Designing an antibody Fv against bacterial Sui1

The target was the bacterial translation initiation factor Sui1, possibly just one domain of it. The site spanned strands bearing exposed arginines, part of a helix and the neighbouring loops. The binder was an antibody Fv, with its VH and VL chains each numbered sequentially. All structures and binding effects described here were predicted by a model, and none was measured.

Target sequence: MALVYSTDGGRMCPQCRQPQPSCRCAETARQAVRGDGNVRVSRERAGRGGKTVTLVRGLALDETALAALGKRLRSACGAGGALKDGVLEIQGDHVERVLELLAREGHSARRSGG

Starting design: VH: QVQLQESGAEVMKPGASVKISCKATGYTFTNNDMEWVKQRPGHGLEWIGEIDPKEGDTYYNEKFKGKATFTADTSSNTAYMQLSSLTSEDSAVYYCARKRRFIDYWGQGTTLTVSS VL: DIELTQSPATLSVTPGDSVSLSCRASQSVYRLLHWYQQKSHESPRLLIKYATTLESGIPSRFSGSGSGTDFTLSINSVETEDFGMYFCQQNLSDPYTFGGGTKLEIK

In silico complex, binder last:
């Protein structure tokens, strides 16, 4: 959904058919569950010669809950990272610790080779 | 309605192989893992393993490595389990089951009898 | 492997009784413990997910409690359709494992 005016309340959102000031589509998308619930944890290298990162995919959480979980995981691992397209990134090789932390949070997860 | 329809009962001789099918309807086949479970009296329920039909990845209980092989056909929405080198210990009811985050739907079971 | 020990093995009751079934794990499985019912000649049916969450369509007389290593399935006022086998199952780690089951039978 694209906003034409940030200040124009006369436009209708094409998705929900509400006036733009009343439109909640962006907020609803952030609250939508992103993953399918088949949680996978992998280690990967960030580019050629780059550092190892730990990736978490498949969490069936909305964007707010994903961001909060990501912050807890990165804090527990003492590492930086990001949330991008429903994937949590923790800098470093933390697969085993992340699996344990996810289980404590109630998420059954598998190590994946990808 | 989610339904998992397994192939019919099998009677096999020792040393043979058998392929059990599990046809999924009522959901998008590639969105969930498919589990395989063995049940026989005195041994309860045993997890054989799972396949991710989207990626083709398989995960086996170590006890069943070399015995069971999983495949999936996304064009027919059907998962398969092949059991090789059959013995009387393989006589059981075999279930396929769908897993989202937990197993939520089971097939009706396939009875396998291995007799000498 | 994570061992799940269910007790009692058999529980004989009269319809209307309230009962509790135990499942103990050999190590913590957190809340990754699920309960299944299997009636005679049927496949298992999910009752409780994540130790305490009732699956949609399951009567409210069923409830689950516990976390970590000790779990309980409770049935308030058993009905005749409740007789059968009950299994707990963990999916914390491979291999996933089931308890040996509790048979709920009519007294």
């Amino acid at each position: 959904m694209a906003l034409v005016y940030s200040t124009d309340g006369g436009r209708m959102c094409p998705q929900c058919r509400q006036p733009q000031p009343s439109c909640r589509c962006a907020e609803t998308a952030r609250q939508a569950v992103r993953g399918d619930g088949n949680v996978r944890v992998s280690r990967e290298r960030a580019g050629r010669g780059g550092k190892t990162v730990t990736l978490v995919r498949g969490l069936a959480l909305d964007e707010t809950a994903l961001a909060a979980l990501g912050k807890r995981l990165r804090s527990a691992c003492g590492a930086g990272g990001a949330l991008k397209d429903g994937v949590l990134e923790i800098q470093g090789d933390h697969v085993e610790r992340v699996l344990e932390l996810l289980a404590r949070e109630g998420h059954s997860a598998r190590r994946s080779g990808g | 309605q989610v339904q998992l329809q397994e192939s019919g009962a099998e009677v096999m001789k020792p040393g043979a192989s058998v392929k059990i099918s599990c046809k999924a309807t009522g959901y998008t086949f590639t969105n969930n893992d498919m589990e395989w479970v063995k049940q026989r009296p005195g041994h309860g329920l045993e997890w054989i393993g799972e396949i991710d039909p989207k990626e083709g990845d398989t995960y086996y209980n170590e006890k069943f490595k070399g015995k069971a092989t999983f495949t999936a056909d996304t064009s027919s929405n059907t998962a398969y389990m092949q059991l090789s080198s059959l013995t009387s210990e393989d006589s059981a009811v075999y279930y396929c089951a769908r897993k989202r985050r937990f197993i939520d739907y089971w097939g009706q079971g396939t009875t396998l009898t291995v007799s000498s | 492997d994570i061992e799940l020990t269910q007790s009692p093995a058999t529980l004989s009751v009269t319809p209307g009784d309230s009962v509790s079934l135990s499942c103990r794990a050999s190590q913590s499985v957190y809340r990754l413990l699920h309960w299944y019912q299997q009636k005679s000649h049927e496949s298992p049916r999910l009752l409780i997910k994540y130790a305490t969450t009732l699956e949609s369509g399951i009567p409210s007389r069923f409830s689950g409690s516990g976390s970590g290593t000790d779990f309980t399935l409770s049935i308030n006022s058993v009905e005749t359709e409740d007789f059968g086998m009950y299994f707990c199952q963990q999916n914390l780690s491979d291999p996933y494992t089931f308890g040996g089951g509790t048979k709920l039978e009519i007294k």

At the start, VH D33 and VH D52 formed salt bridges with target R40. Target R110 paired with VH E50 and VL D94, hydrogen-bonded to VL Y96 and lay against VH Y59. VL CDR1 covered the end of the target helix and the loop after it. Each candidate was built from, and compared with, the best design so far, called the working design.

1. The first candidate was VH P53→L/D104→N, in CDR2 and CDR3 respectively. Neither original residue touched the target consistently. This variant was predicted to bind better, and it became the working design. The new side chains made no steady contact either, although VH D33 now packed against target N38. Replacing a rigid proline or removing a charge may have let the loops settle differently, but the two effects could not be separated.

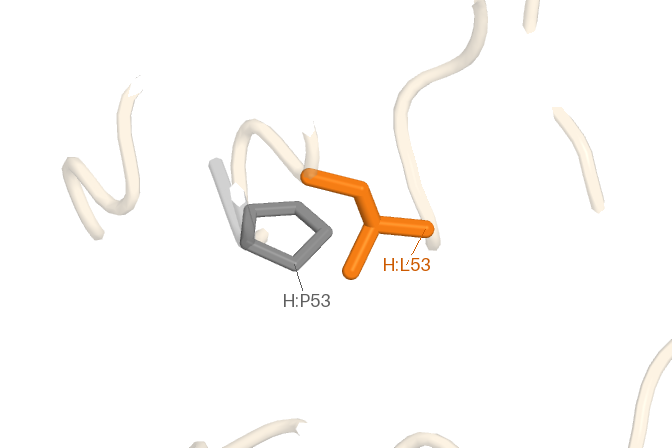
VH P53→L, with the old side chain in gray and the new in orange; target residues, blue in these close-ups, are too distant to appear here. Dashes in these pictures mark polar contacts in a single prediction; the text follows the consensus of the predictions, so the two can differ.

2. VL L32→F replaced a CDR1 leucine that rested on target A103, G106, H107 and S108. Predicted affinity declined, so leucine stayed. Phenylalanine reached the same residues, and the contacts alone did not explain the loss. A broad, rigid ring may simply have fitted this turn of the target less comfortably.

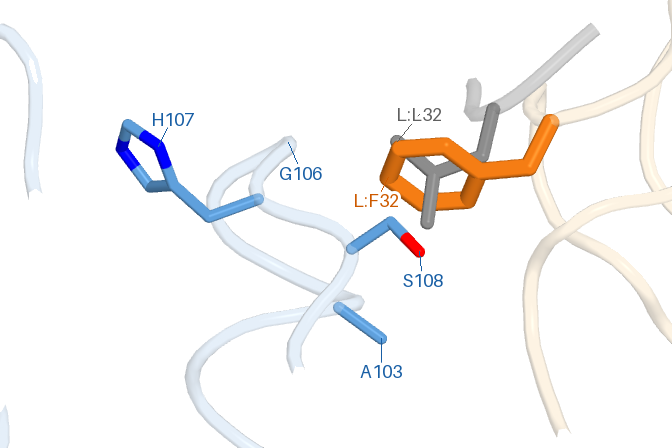
VL L32→F beside target A103, G106, H107 and S108.

3. VH N31→K/Y59→I altered a CDR1 asparagine that grazed target D36 and N38, and the CDR2 tyrosine lying against target R110. The modelled grip loosened, and the pair was dropped. No reliable bound arrangement emerged, so new contacts could not be read. An aromatic face suits the flat, charged end of arginine, making the lost tyrosine a plausible cause, though the lysine could also have contributed.

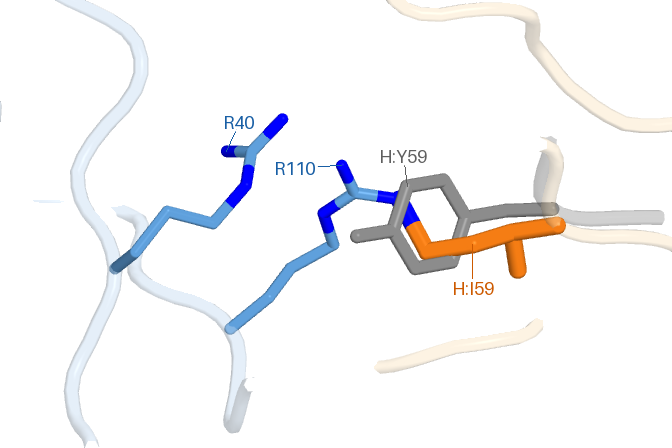
VH Y59→I with target R40 and R110.

4. VH F102→V/VL N91→D changed both CDR3 loops. The phenylalanine had no steady target contact, while the asparagine had a backbone hydrogen bond with target S108. Carrying both changes, the binder was expected to bind better than the working design and replaced it. VH V102 remained out of contact, while VL D91 kept the bond and also packed on target S108. VH K99 gained a backbone hydrogen bond with target N38 and a hydrogen bond to target S108, and it no longer sat close to the like charge of target R110. That rearrangement probably helped, but neither change could be credited alone.

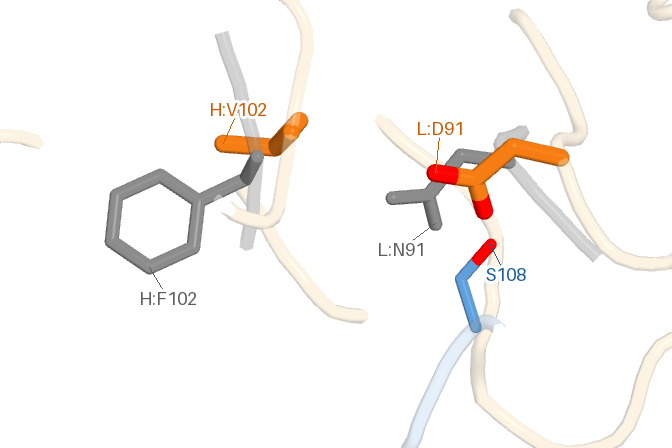
VL N91→D and VH F102→V, with target S108.

5. VH D57→E lengthened a CDR2 acid that had no regular contact with the target. Set against the working design, its predicted affinity came out even, and it was not adopted. Glutamate just brushed target S112 and G113, apparently too lightly to matter.

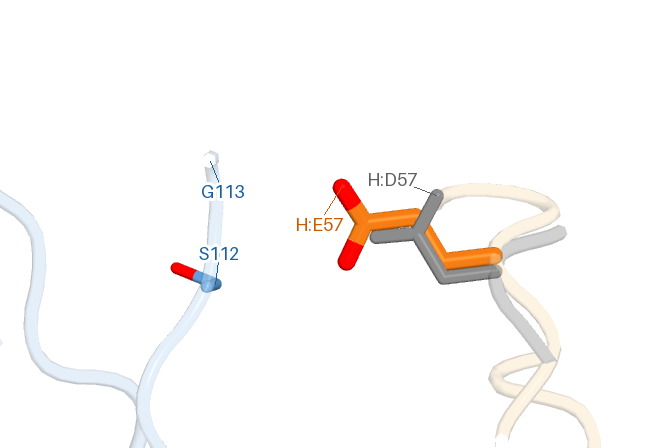
VH D57→E near target S112 and G113.

6. VH R101→G removed a CDR3 side chain. The arginine had packed on target G37 and shared a backbone hydrogen bond with target N38. This counted as an upgrade to predicted binding and was carried forward. The backbone bond survived, although the packing disappeared, as did the bond from VH K99 to target S108. Fewer contacts did not obviously explain a gain. Glycine may have eased the loop's conformation, or shedding a positive charge may have suited an arginine-rich site.

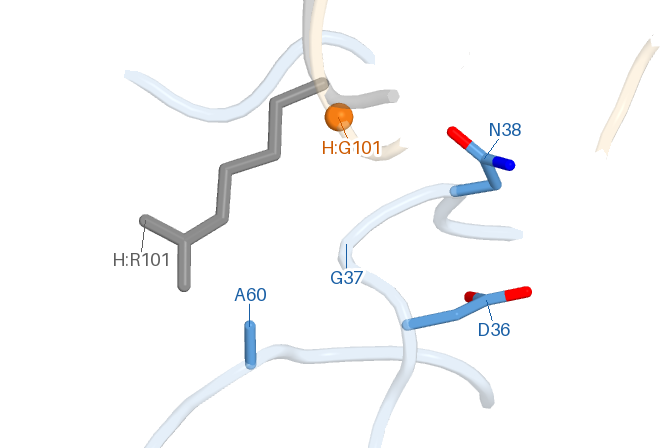
VH R101→G with target D36, G37, N38 and A60.

7. VL Y30→D put a small acid in place of the CDR1 tyrosine that packed on helix residues A103 and R104 of the target. The variant was predicted to bind far worse and was discarded. The model could not place it on the target with confidence. The likely lesson was that the helix needed a broad packing surface, which a possible charge pairing with target R104 could not replace.

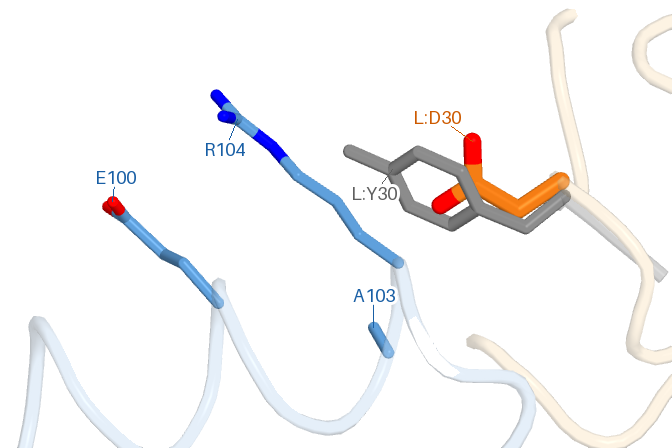
VL Y30→D by target E100, A103 and R104.

8. VH Y59→Q/R100→K changed the tyrosine against target R110 and a CDR3 arginine packed on target D36. Computed affinity fell, leaving the working design in place. Glutamine still packed on target R110, but lysine only skimmed target D36 and N38. VH D52 gained a salt bridge to target R110, while VL D94 lost its own. VH E50 also lost a bridge to target R40, and VH D33 a hydrogen bond to target N38. The disturbed polar network probably accounted for the decline, though either change could have caused it.

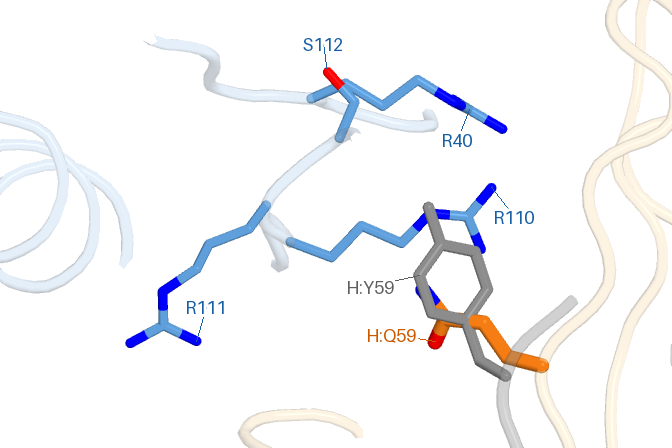
VH Y59→Q with target R40, R110, R111 and S112.

9. VL L92→K introduced a positive charge in CDR3, where leucine had made only glancing contact with target A103. The predicted grip tightened, and this candidate became the working design. Lysine formed a salt bridge with target E100 and packed on target A103. VL Y30 now also packed on and hydrogen-bonded to target E100, and VH K99 regained its bond to target S108. Lysine seemed well suited because its hydrocarbon stem could cover the alanine while its charged tip reached the glutamate.

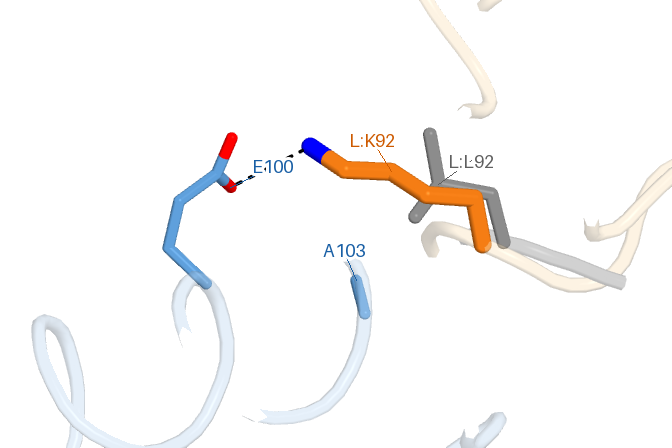
VL L92→K with target E100 and A103.

10. VL R31→K shortened a basic CDR1 residue that lightly touched target E105 and G106. With this change, the binder was expected to bind much like the working design, which was retained. Lysine had no steady contact, and VH D33 lost its hydrogen bond to target N38. Neither that bond nor the arginine's light touch appeared decisive.

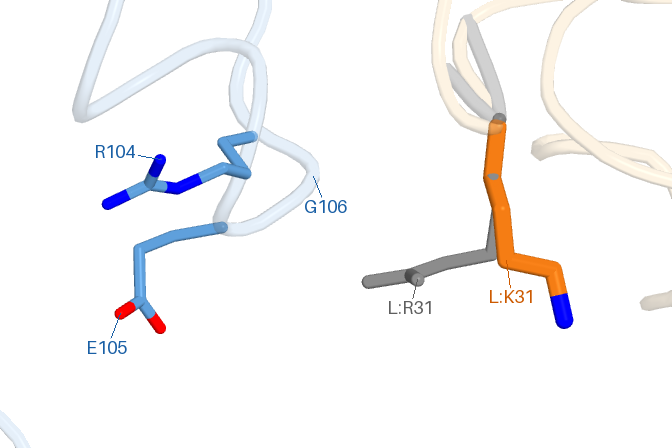
VL R31→K near target R104, E105 and G106.

11. VL L32→D placed an acid where leucine covered target A103, G106, H107 and S108. Its predicted affinity came out far behind that of the working design, so it was set aside. No dependable binding geometry was found. Aspartate would offer less nonpolar surface and be costly to shield from water. Together with the phenylalanine result, this suggested that both shape and hydrophobicity mattered here.

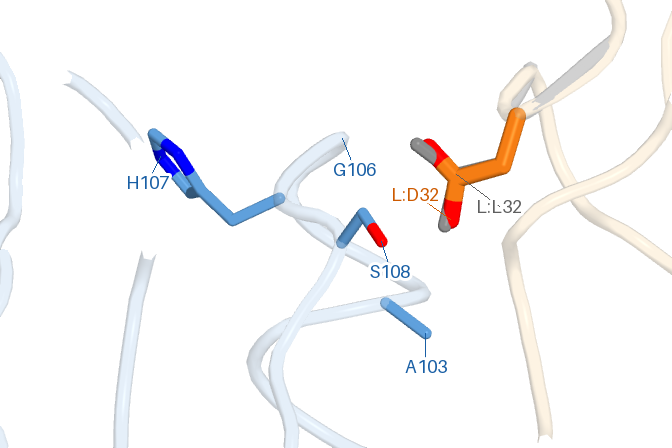
VL L32→D, overlaid on the earlier design's pose, with target A103, G106, H107 and S108.

12. VH D57→E/VL R31→K combined changes to the aspartate that lacked steady contact and the arginine that grazed target E105 and G106. The pair was neutral for predicted binding and was not kept. Glutamate now packed on target S112 and hydrogen-bonded to the backbone of target G113, while lysine again made no lasting contact. Bonds to this glycine-rich, probably mobile tail may have been worth little.

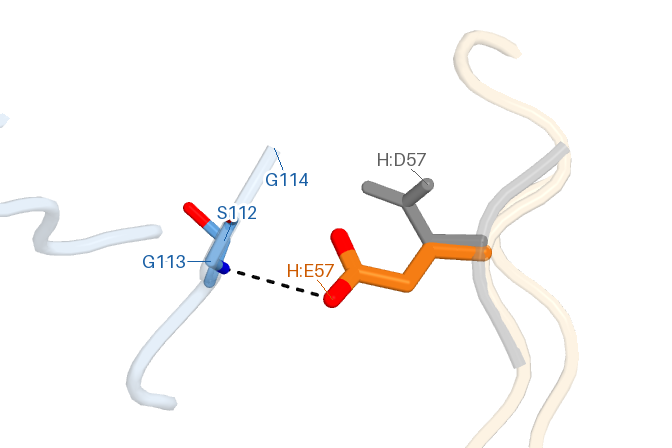
VH D57→E with target S112, G113 and G114.

13. VH D57→E/VL T52→S changed a residue in each CDR2, neither of which steadily touched the target. The variant was predicted to bind about equally, and the working design stood. Glutamate made the same contacts with target S112 and G113. Serine stayed clear of the target, so losing threonine's methyl group probably cost little.

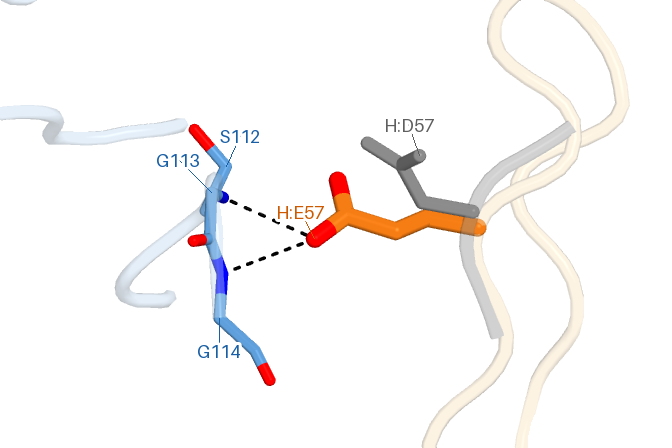
VH D57→E, from the candidate also carrying VL T52→S, near target S112, G113 and G114.

14. VH D57→E was next tried alone on the current working design, where the aspartate still had no steady partner. Computed affinity showed no real departure, and aspartate remained. Glutamate again packed on target S112 and bonded to the backbone of target G113. This made it unlikely that the companion changes had masked a benefit: a recurring contact need not improve predicted binding.

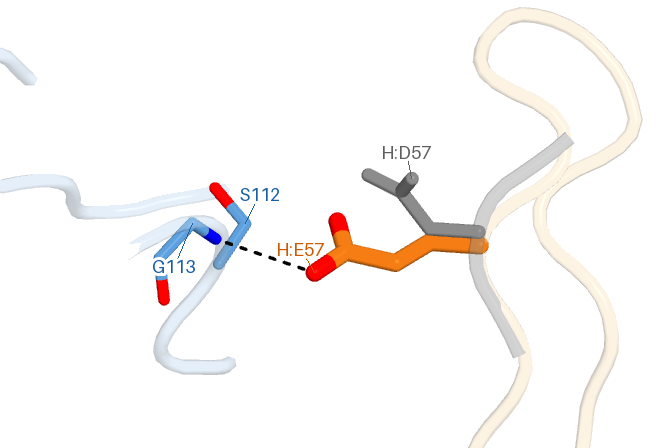
VH D57→E alone, beside target S112 and G113.

15. VL Y30→E replaced the tyrosine that now packed on target E100, A103 and R104 and hydrogen-bonded to target E100. The modelled grip loosened sharply, and the tyrosine was kept. As with aspartate, the binder could not be confidently positioned. Both acids removed the ring and would bring negative charge near target E100, which probably explained why extra length offered no rescue.

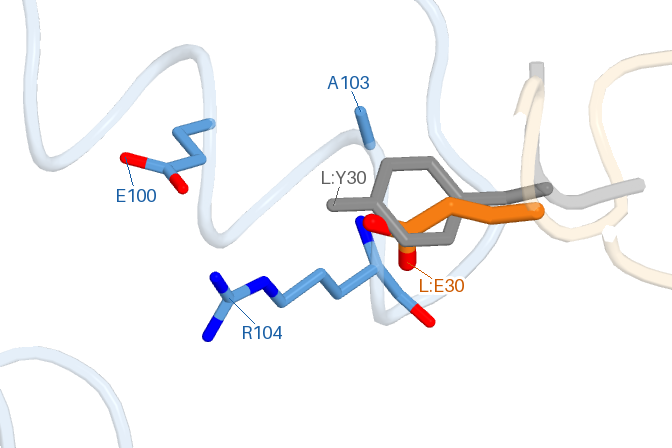
VL Y30→E with target E100, A103 and R104.

The best design overall was candidate 9, carrying VH P53→L/R101→G/F102→V/D104→N and VL N91→D/L92→K. It was predicted to bind far better than the starting design, with a confidently modelled interface.

Final design: VH: QVQLQESGAEVMKPGASVKISCKATGYTFTNNDMEWVKQRPGHGLEWIGEIDLKEGDTYYNEKFKGKATFTADTSSNTAYMQLSSLTSEDSAVYYCARKRGVINYWGQGTTLTVSS VL: DIELTQSPATLSVTPGDSVSLSCRASQSVYRLLHWYQQKSHESPRLLIKYATTLESGIPSRFSGSGSGTDFTLSINSVETEDFGMYFCQQDKSDPYTFGGGTKLEIK

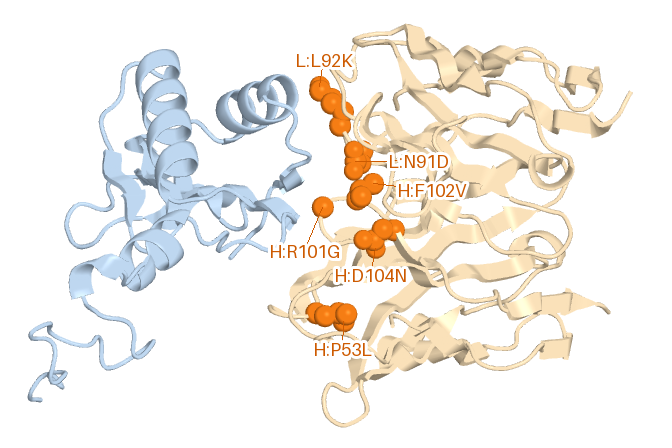
The final complex, with the target in pale blue, the binder in pale orange and side chains that differ from the start as orange spheres.

For this target, the predictions favored acids around R40 and R110, supplied by VH D33, E50 and D52 and VL D94, with VH Y59 and VL Y96 flanking target R110. These acids and VL Y96 were never varied, so their support came from modelled contacts alone. On the target helix, the predictions favored tyrosine at VL 30, leucine at VL 32 and lysine at VL 92 to reach target E100. Around target N38 and S108, they favored glycine at VH 101 and hydrogen bonds from VH K99 and VL D91, the latter introduced only within a pair.

The predictions argued most strongly against acids at VL 30 or VL 32, and also against phenylalanine at VL 32. VH Y59 and VH R100 looked worth preserving, although both were changed only in pairs. Conservative swaps at VH 57, VL 31 and VL 52 offered no predicted gain.